Engineer: The starting design is a nanobody against the ribonuclease P protein component from an Acholeplasmataceae bacterium.

Target: MNRKYCLKKSKEIEKLIKARRSVGDHYYTVYYEFKEDALPQVAVSVSKKIKTAVAKNYEKRVIREILRPVLSLLAGTKVLVVAKQAAREIRFAEKKERLLKLIKRINKEKK

Nanobody: QVQLAESGGGLVQAGGSLRLSCAASGRTFSLSAMGWFRQAPGKERDFVAGIILGDGATYYADSVKGRFTITRDNYKNTLYLQMDSLKPEDTAVYYCKGIDPFNQETDFGSVWGQGTLVTVSS

Computed backbone of the complex, before any changes:
């Protein structure tokens, strides 16, 4: 179905995880790398523990909706955001609060 | 899927001006940021200018600040680079880049155009 895309994405995700710093809490892990150009790069994934396509797609969509209005916070940054199983147990407002706090921690390290 | 096409390159004398265009087609509503990069012969591809589409924030490489202006026409789905006070060191192939986090076919949702050549003669 999308095996070609899955393989390509998996290799890029593995590189970021192995070579990069991370921040996280009980709900999210964000792997990141600073880059020379100002354009943000954002990948979104979910924990292997999240099993159903409906749950996976929902959690990915939520992360995208949280990050889209604040992409300027990620200027010059390449990130992979991973939702953990526990993220499914909290409301959107708390997901937003938790994820933005992690992004702001990354942003403080830029300078 | 998003496709990018650059145009407006050419030969110009030092001190002159050019305006590059990057037309975006396909699922353009999913683009989150766009930018211009350039690659001179024998060199790596360098960042020139970028724009975050959500809030319109713009960014420039130090070498082009004050001379280049990035803008976007949301209606036409076209990114522009106005290049003024051109110098011979601005000679390069200029590439348009778009970030589409929903594009599963590219790394981190990014897409490139095929480039347009700018030559600045002294």
């Amino acid at each position: 179905m999308n095996r070609k895309y899955c393989l390509k994405k998996s290799k890029e995700i593995e590189k970021l995880i192995k070579a990069r710093r991370s921040v996280g809490d009980h709900y999210y892990t964000v792997y990141y790398e600073f880059k020379e150009d100002a354009l943000p790069q954002v990948a979104v994934s979910v924990s292997k523990k999240i099993k159903t396509a409906v749950a996976k797609n929902y959690e990915k969509r939520v992360i995208r909706e949280i990050l889209r209005p604040v992409l300027s916070l990620l200027a010059g940054t390449k990130v992979l955001v991973v939702a953990k199983q526990a993220a499914r147990e909290i409301r959107f407002a708390e997901k937003k609060e938790r994820l933005l706090k992690l992004i702001k921690r990354i942003n403080k390290e830029k300078k | 899927q998003v496709q990018l096409a650059e145009s407006g390159g050419g030969l110009v004398q030092a001190g002159g001006s050019l305006r590059l265009s990057c037309a975006a087609s396909g699922r353009t509503f999913s683009l989150s940021a766009m930018g211009w990069f350039r690659q001179a012969p024998g060199k790596e591809r360098d960042f020139v200018a970028g724009i975050i589409l959500g809030d319109g924030a713009t960014y420039y490489a130090d070498s082009v600040k004050g001379r280049f202006t990035i803008t976007r026409d949301n209606y036409k789905n076209t990114l522009y680079l106005q290049m003024d006070s051109l110098k011979p060191e601005d000679t390069a192939v200029y590439y348009c880049k778009g970030i589409d986090p929903f594009n599963q076919e590219t790394d981190f949702g990014s897409v490139w155009g095929q480039g347009t050549l700018v030559t600045v003669s002294s």

How does it sit?

Analyst: Every structure and binding outcome here is computed, not measured. Numbering runs sequentially along each chain, without an antibody scheme. The target's loop from Asp37 to Pro40 rests against the binder's Ala33, Phe37, Phe47, Ile52, Tyr59 and Lys97. Along a target helix, binder Phe102 meets Arg64 and Arg68, Ser32 meets Leu71, and Asp55 hydrogen-bonds to Ser72. Binder Phe108 lies between the target's strands and its helical Glu12 and Leu16, with binder Asp107 also near Glu12.

Engineer: How does Asp107Asn fare against the starting design?

Analyst: It is predicted to fare better. This CDR3 aspartate puts a negative charge beside the target's Glu12. Asparagine is similar in size but neutral and makes no steady contact, so the gain plausibly comes from relieving repulsion. Binder Phe102 also picks up the target's Val42, Leu67 and Leu71. This candidate becomes the template, the design that carries the next mutation.

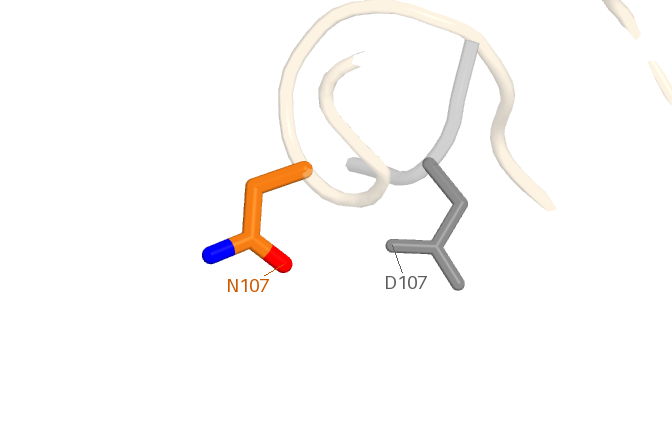
Asp107Asn with the old binder laid onto the new pose, old side chain gray and new orange; target residues are blue in these close-ups, but none is near enough to draw here. Here and below, any dashes link polar atoms that lie close in one sampled model; a bond that most other predictions lack is treated as absent in the text.

Engineer: Would Gly35Ala outcompete the template?

Analyst: No, it would plausibly lose. Gly35, in CDR1, only grazes the target's Leu39, and alanine's methyl group presses against it. I infer that the leucine needs the room glycine leaves.

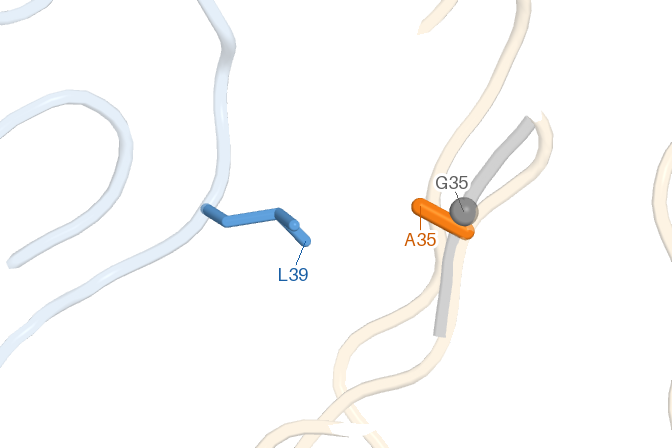
Gly35Ala beside target Leu39.

Engineer: Does Ile99Pro weaken binding?

Analyst: Yes, it is predicted to be far weaker. Ile99, in CDR3, rests on the target's Leu39, whereas the proline candidate has no reliable pose. Proline restricts the backbone and removes an amide hydrogen, which may distort the loop while sacrificing that hydrophobic contact.

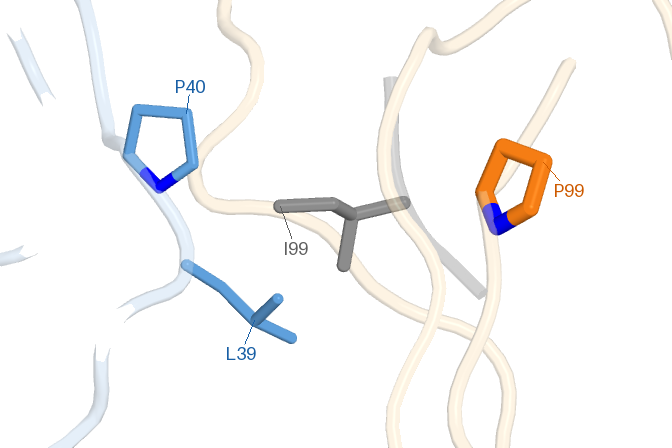
Ile99Pro laid onto the earlier design's pose, with target Leu39 and Pro40.

Engineer: Is Gly50Arg likely to make the binder stickier?

Analyst: No, likely much less sticky. Gly50, in CDR2, also lies at the edge of the target's Leu39. With arginine, no convincing complex emerges, probably because a long, charged side chain cannot fit where the target loop sits.

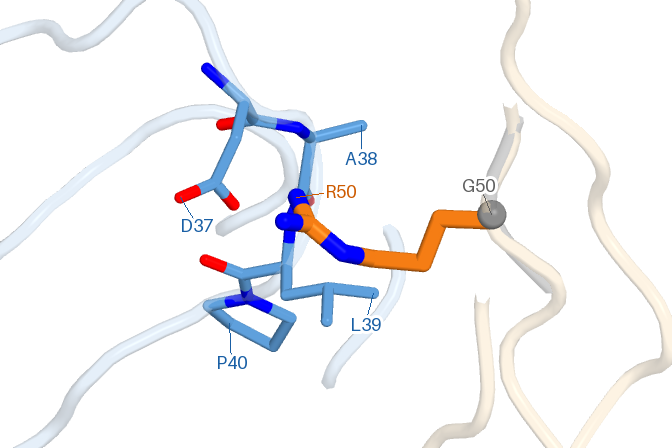
Gly50Arg laid onto the earlier design's pose, with target Asp37, Ala38, Leu39 and Pro40.

Engineer: Is Gly35Ser likely to hurt the interaction?

Analyst: Yes, it likely hurts badly. Glycine's light touch on the target's Leu39 gives way to an uncertain pose. Like alanine, serine takes up space, and its polar hydroxyl beside a leucine may explain the larger loss.

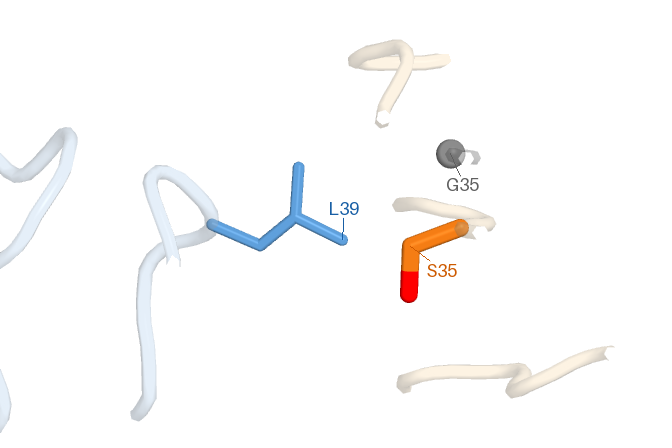
Gly35Ser beside target Leu39.

Engineer: What happens to binding with Phe102Trp?

Analyst: It is predicted to stay about level. Both rings at this CDR3 position cover the target's Arg64, Leu67, Arg68 and Leu71. Tryptophan loses Val42, and binder Pro101 leaves Leu71, while binder Phe108 regains Leu16. The larger ring seems tolerated without net benefit, so the template keeps phenylalanine.

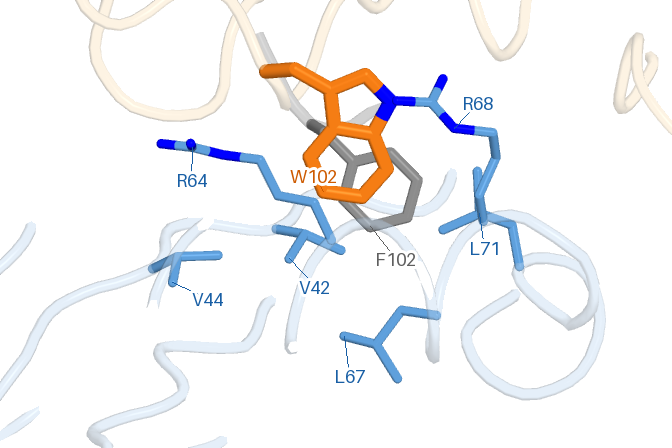
Phe102Trp with target Val42, Arg64, Leu67, Arg68 and Leu71.

Engineer: How does Asp55Leu compare with the template?

Analyst: It fares worse in the predictions. Asp55, in CDR2, hydrogen-bonds to the target's Ser72. Leucine cannot do that and merely brushes Pro69 and Ser72, apparently trading a useful polar contact for very little packing.

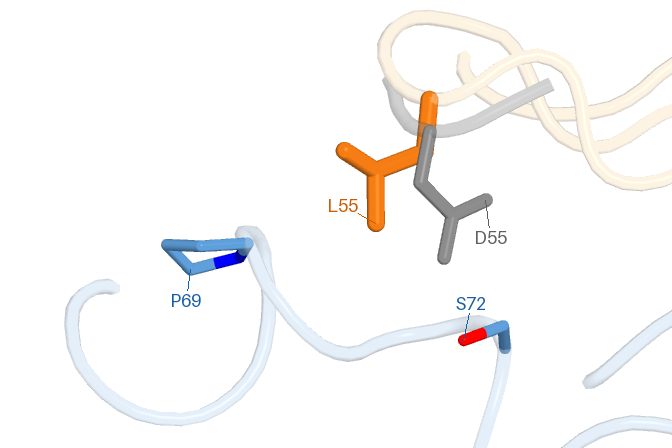
Asp55Leu near target Pro69 and Ser72.

Engineer: Would Ile99Tyr beat the template?

Analyst: No, it is predicted to lose by a wide margin. Tyrosine contacts the target's Leu39 just as isoleucine does, so the contacts don't explain the loss. Together with proline, it suggests that side-chain shape matters here.

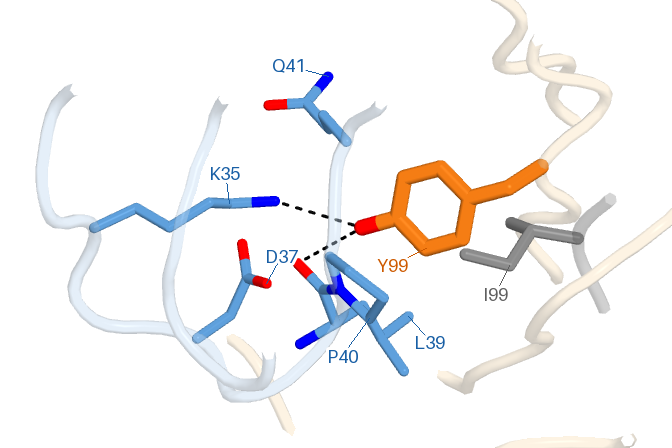
Ile99Tyr with target Lys35, Asp37, Leu39, Pro40 and Gln41.

Engineer: Does Phe102Tyr make it a weaker binder?

Analyst: No, a stronger one, as modelled. Tyrosine stays against the target's Arg64 and hydrogen-bonds to Arg68, giving up phenylalanine's contacts with Val42, Leu67 and Leu71. A ring with a hydroxyl plausibly suits this charged helix face better than extra bulk does. Elsewhere, binder Ile99 reaches Gln41, Glu105 reaches Tyr5, and the Asn107 backbone bonds to Glu12, any of which may contribute. The template now carries Phe102Tyr+Asp107Asn.

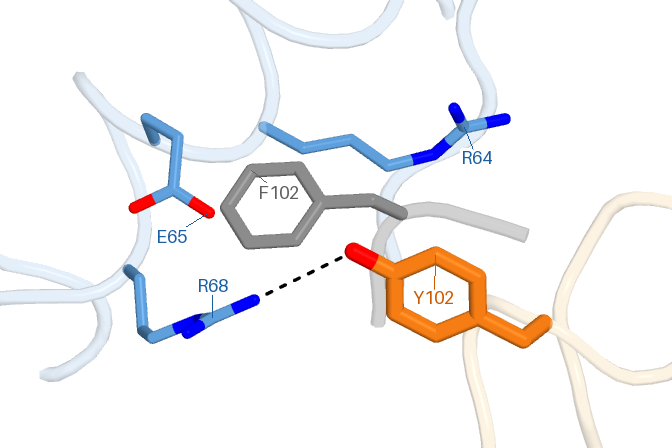
Phe102Tyr with the old binder laid onto the new pose, showing target Arg64, Glu65 and Arg68.

Engineer: Should Thr106Asn make the binder stickier?

Analyst: No, binding is likely unchanged. This CDR3 threonine only skims the target's Lys9 and Glu12, and asparagine skims Glu12 alone. The neighboring Asn107 backbone bond to Glu12 disappears without evident cost. The template keeps threonine.

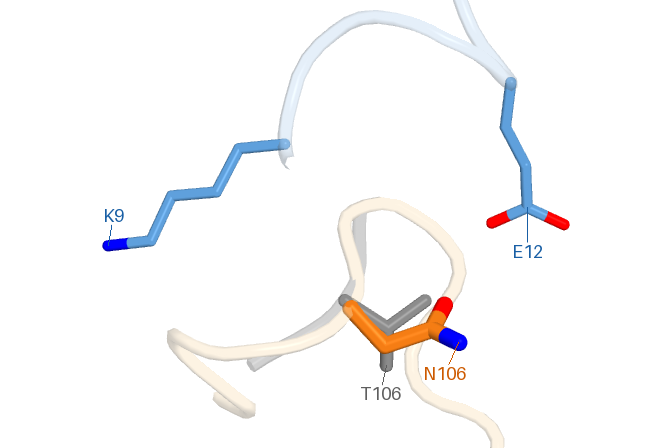
Thr106Asn near target Lys9 and Glu12.

Engineer: Might Ile99Leu hurt the interaction?

Analyst: Yes, the predicted damage is large. Isoleucine lies against the target's Leu39 and Gln41, while leucine shifts to Pro40. Binder Ile52 loses Leu71 and Ser72, and binder Lys97 approaches the like-charged Lys35. New hydrogen bonds from binder Pro101 and Tyr102 don't compensate. With even an isomer faring so poorly, isoleucine's branching next to the backbone probably matters.

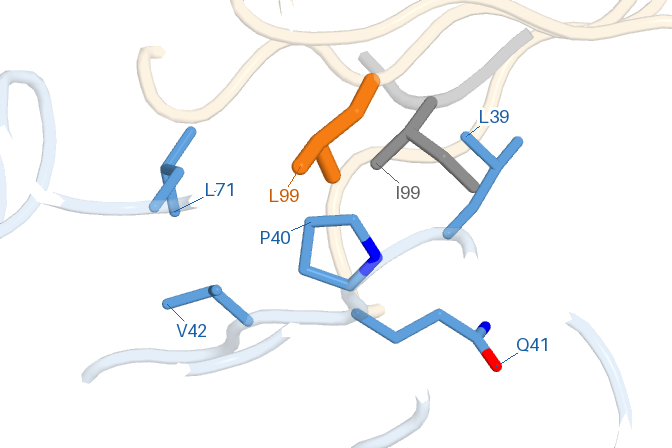
Ile99Leu with target Leu39, Pro40, Gln41, Val42 and Leu71.

Engineer: What happens when the binder carries Phe108Thr?

Analyst: Binding probably deteriorates sharply. Phe108, in CDR3, nestles among the target's Glu12, Leu16, Gln41, Ala43 and Lys78, and its backbone bonds to Gln41. Threonine holds no lasting contact, and binder Ile99 also loses Gln41. The ring looks like an anchor that a small polar residue cannot replace.

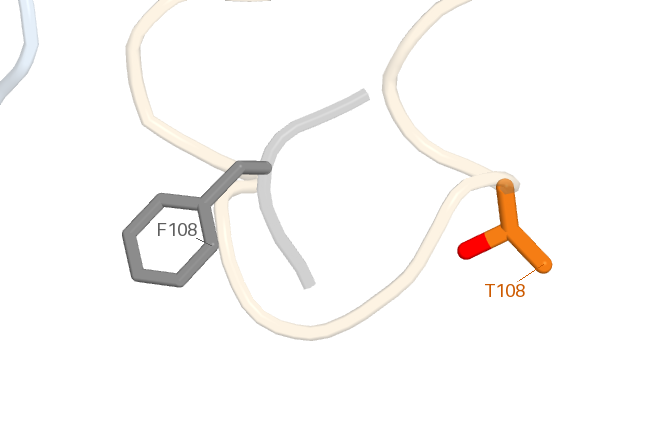
Phe108Thr with the old binder laid onto the new pose and no target residue near enough to draw.

Engineer: How does Ser32Phe fare?

Analyst: Better, according to the predictions. In the template, this CDR1 serine hardly reaches the target's Leu71. Phenylalanine spreads across Arg64, Arg68 and Leu71, plausibly because the arginines' long stems and the leucine offer a good surface for a ring. The backbone of binder Phe29 also bonds to Arg68, and binder Pro101 meets Val42, although the contacts from Glu105 to Tyr5 and from Asn107 to Lys9 go. The template becomes Ser32Phe+Phe102Tyr+Asp107Asn.

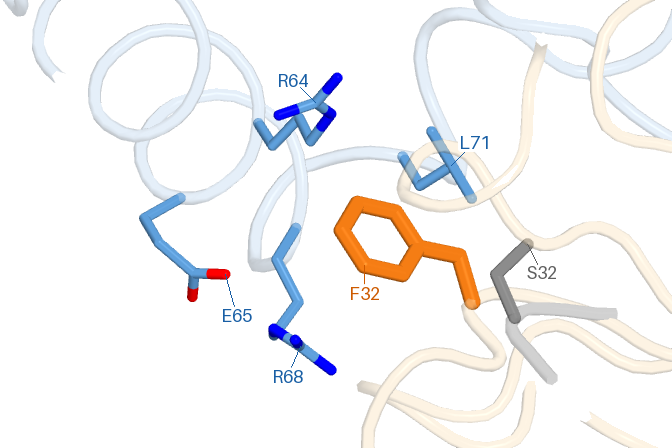
Ser32Phe with target Arg64, Glu65, Arg68 and Leu71.

Engineer: Would Leu31Met outcompete that template?

Analyst: No, it would plausibly lose. Either side chain at this CDR1 position makes only glancing contact with the target's Arg68, so the interface offers no clear explanation.

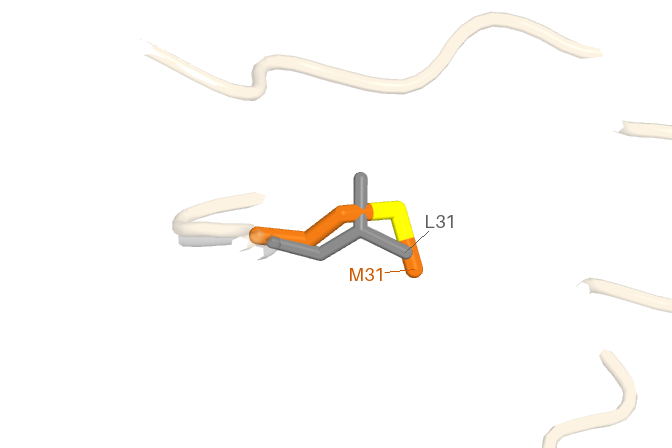
Leu31Met, with no target residue near enough to draw.

Engineer: Does Glu105Tyr weaken binding?

Analyst: No, predicted binding is about unchanged. This CDR3 glutamate hovers near the target's Met1, Tyr5 and Lys9. Tyrosine settles against Tyr5, but that peripheral contact seems to add little. Glutamate stays in the template.

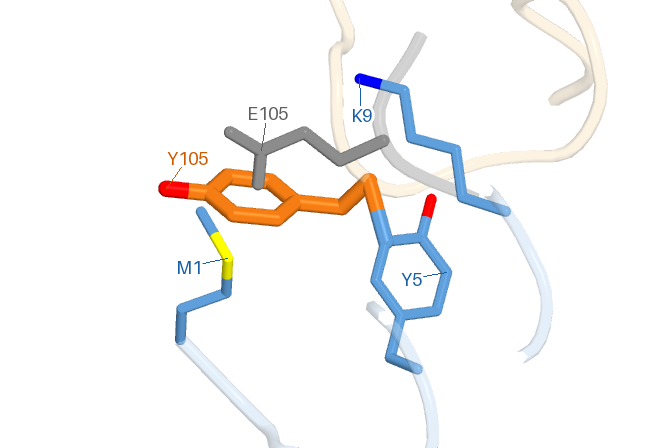
Glu105Tyr near target Met1, Tyr5 and Lys9.

Engineer: Is Pro101Asp likely to make it stickier?

Analyst: No, likely far less sticky. Pro101, in CDR3, sits against the target's Val42 and Arg64, with a backbone hydrogen bond to Arg64. Aspartate keeps no stable contact despite the arginines nearby. Binder Phe32 also loses Arg64 and Arg68, and Tyr102 loses the bond it makes to Glu65 in this template. I infer that proline's rigidity and nonpolar ring organize this patch.

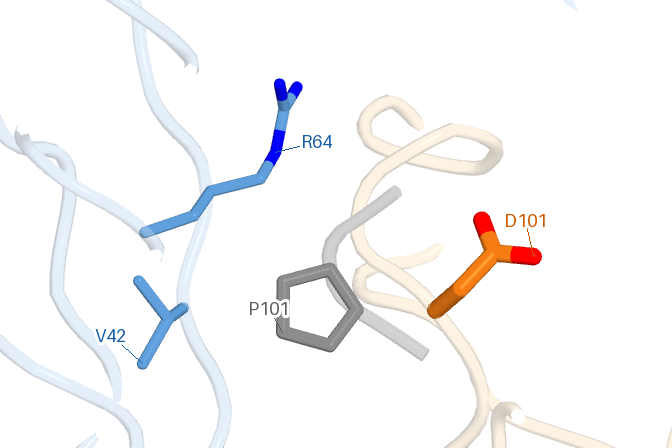
Pro101Asp with target Val42 and Arg64.

Engineer: Is Phe32Tyr likely to hurt?

Analyst: Yes, it likely hurts. Tyrosine keeps the contacts with the target's Arg64, Arg68 and Leu71, adds Val42, and hydrogen-bonds to the Arg64 backbone. Those gains don't explain a loss. Perhaps burying the hydroxyl costs more than its bond returns.

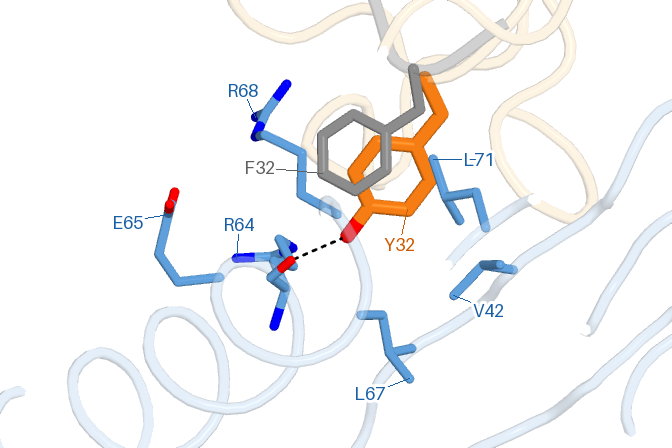
Phe32Tyr with target Val42, Arg64, Glu65, Leu67, Arg68 and Leu71.

Engineer: What happens to binding with Ser110Arg?

Analyst: It probably deteriorates severely. Ser110, in CDR3, hydrogen-bonds to the target's Gln41, and the arginine candidate finds no dependable pose. A long side chain presumably breaks that short-range bond and crowds the strand.

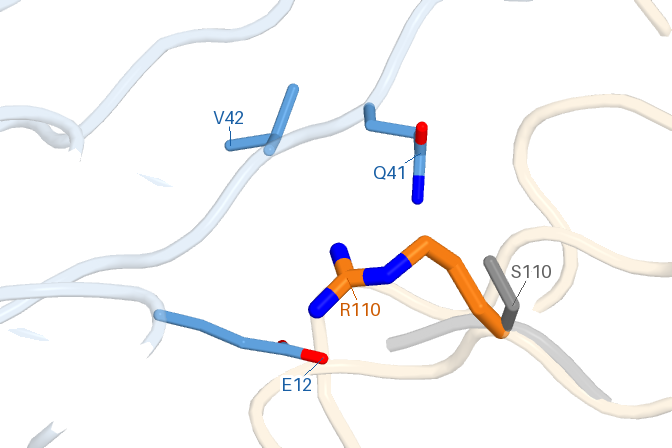
Ser110Arg laid onto the earlier design's pose, with target Glu12, Gln41 and Val42.

Engineer: Which design comes out best overall?

Analyst: Ser32Phe+Phe102Tyr+Asp107Asn. It is predicted to bind far better than the start, with a confidently modelled interface.

Final sequence: QVQLAESGGGLVQAGGSLRLSCAASGRTFSLFAMGWFRQAPGKERDFVAGIILGDGATYYADSVKGRFTITRDNYKNTLYLQMDSLKPEDTAVYYCKGIDPYNQETNFGSVWGQGTLVTVSS

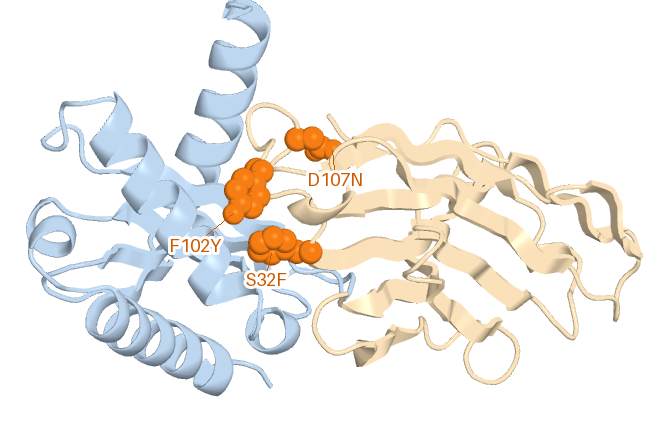
The whole final complex, with the target pale blue, the binder pale orange, and side chains that differ from the start as orange spheres.

Engineer: So what does this target want from a binder?

Analyst: Along the target helix from Arg64 to Ser72, the predictions favor a binder with phenylalanine at 32, proline at 101, tyrosine at 102 and a hydrogen-bonding aspartate at 55. Around the target's Leu39, they favor isoleucine specifically at 99 and the space left by glycines 35 and 50, with framework Phe37 and Phe47 alongside. At the target's strands, they favor a large ring at 108 and a small hydrogen-bonding serine at 110 for Gln41. Near the target's Glu12, neutral asparagine at 107 is preferred, while 105 and 106 tolerate the changes tried.

They argue against crowding Leu39 or Gln41, placing a negative charge at 101 or 107, adding a hydroxyl to the ring at 32, or swapping Leu31 for methionine. An added contact alone doesn't ensure better predicted binding, as alanine at 35 and tyrosine at 32 show.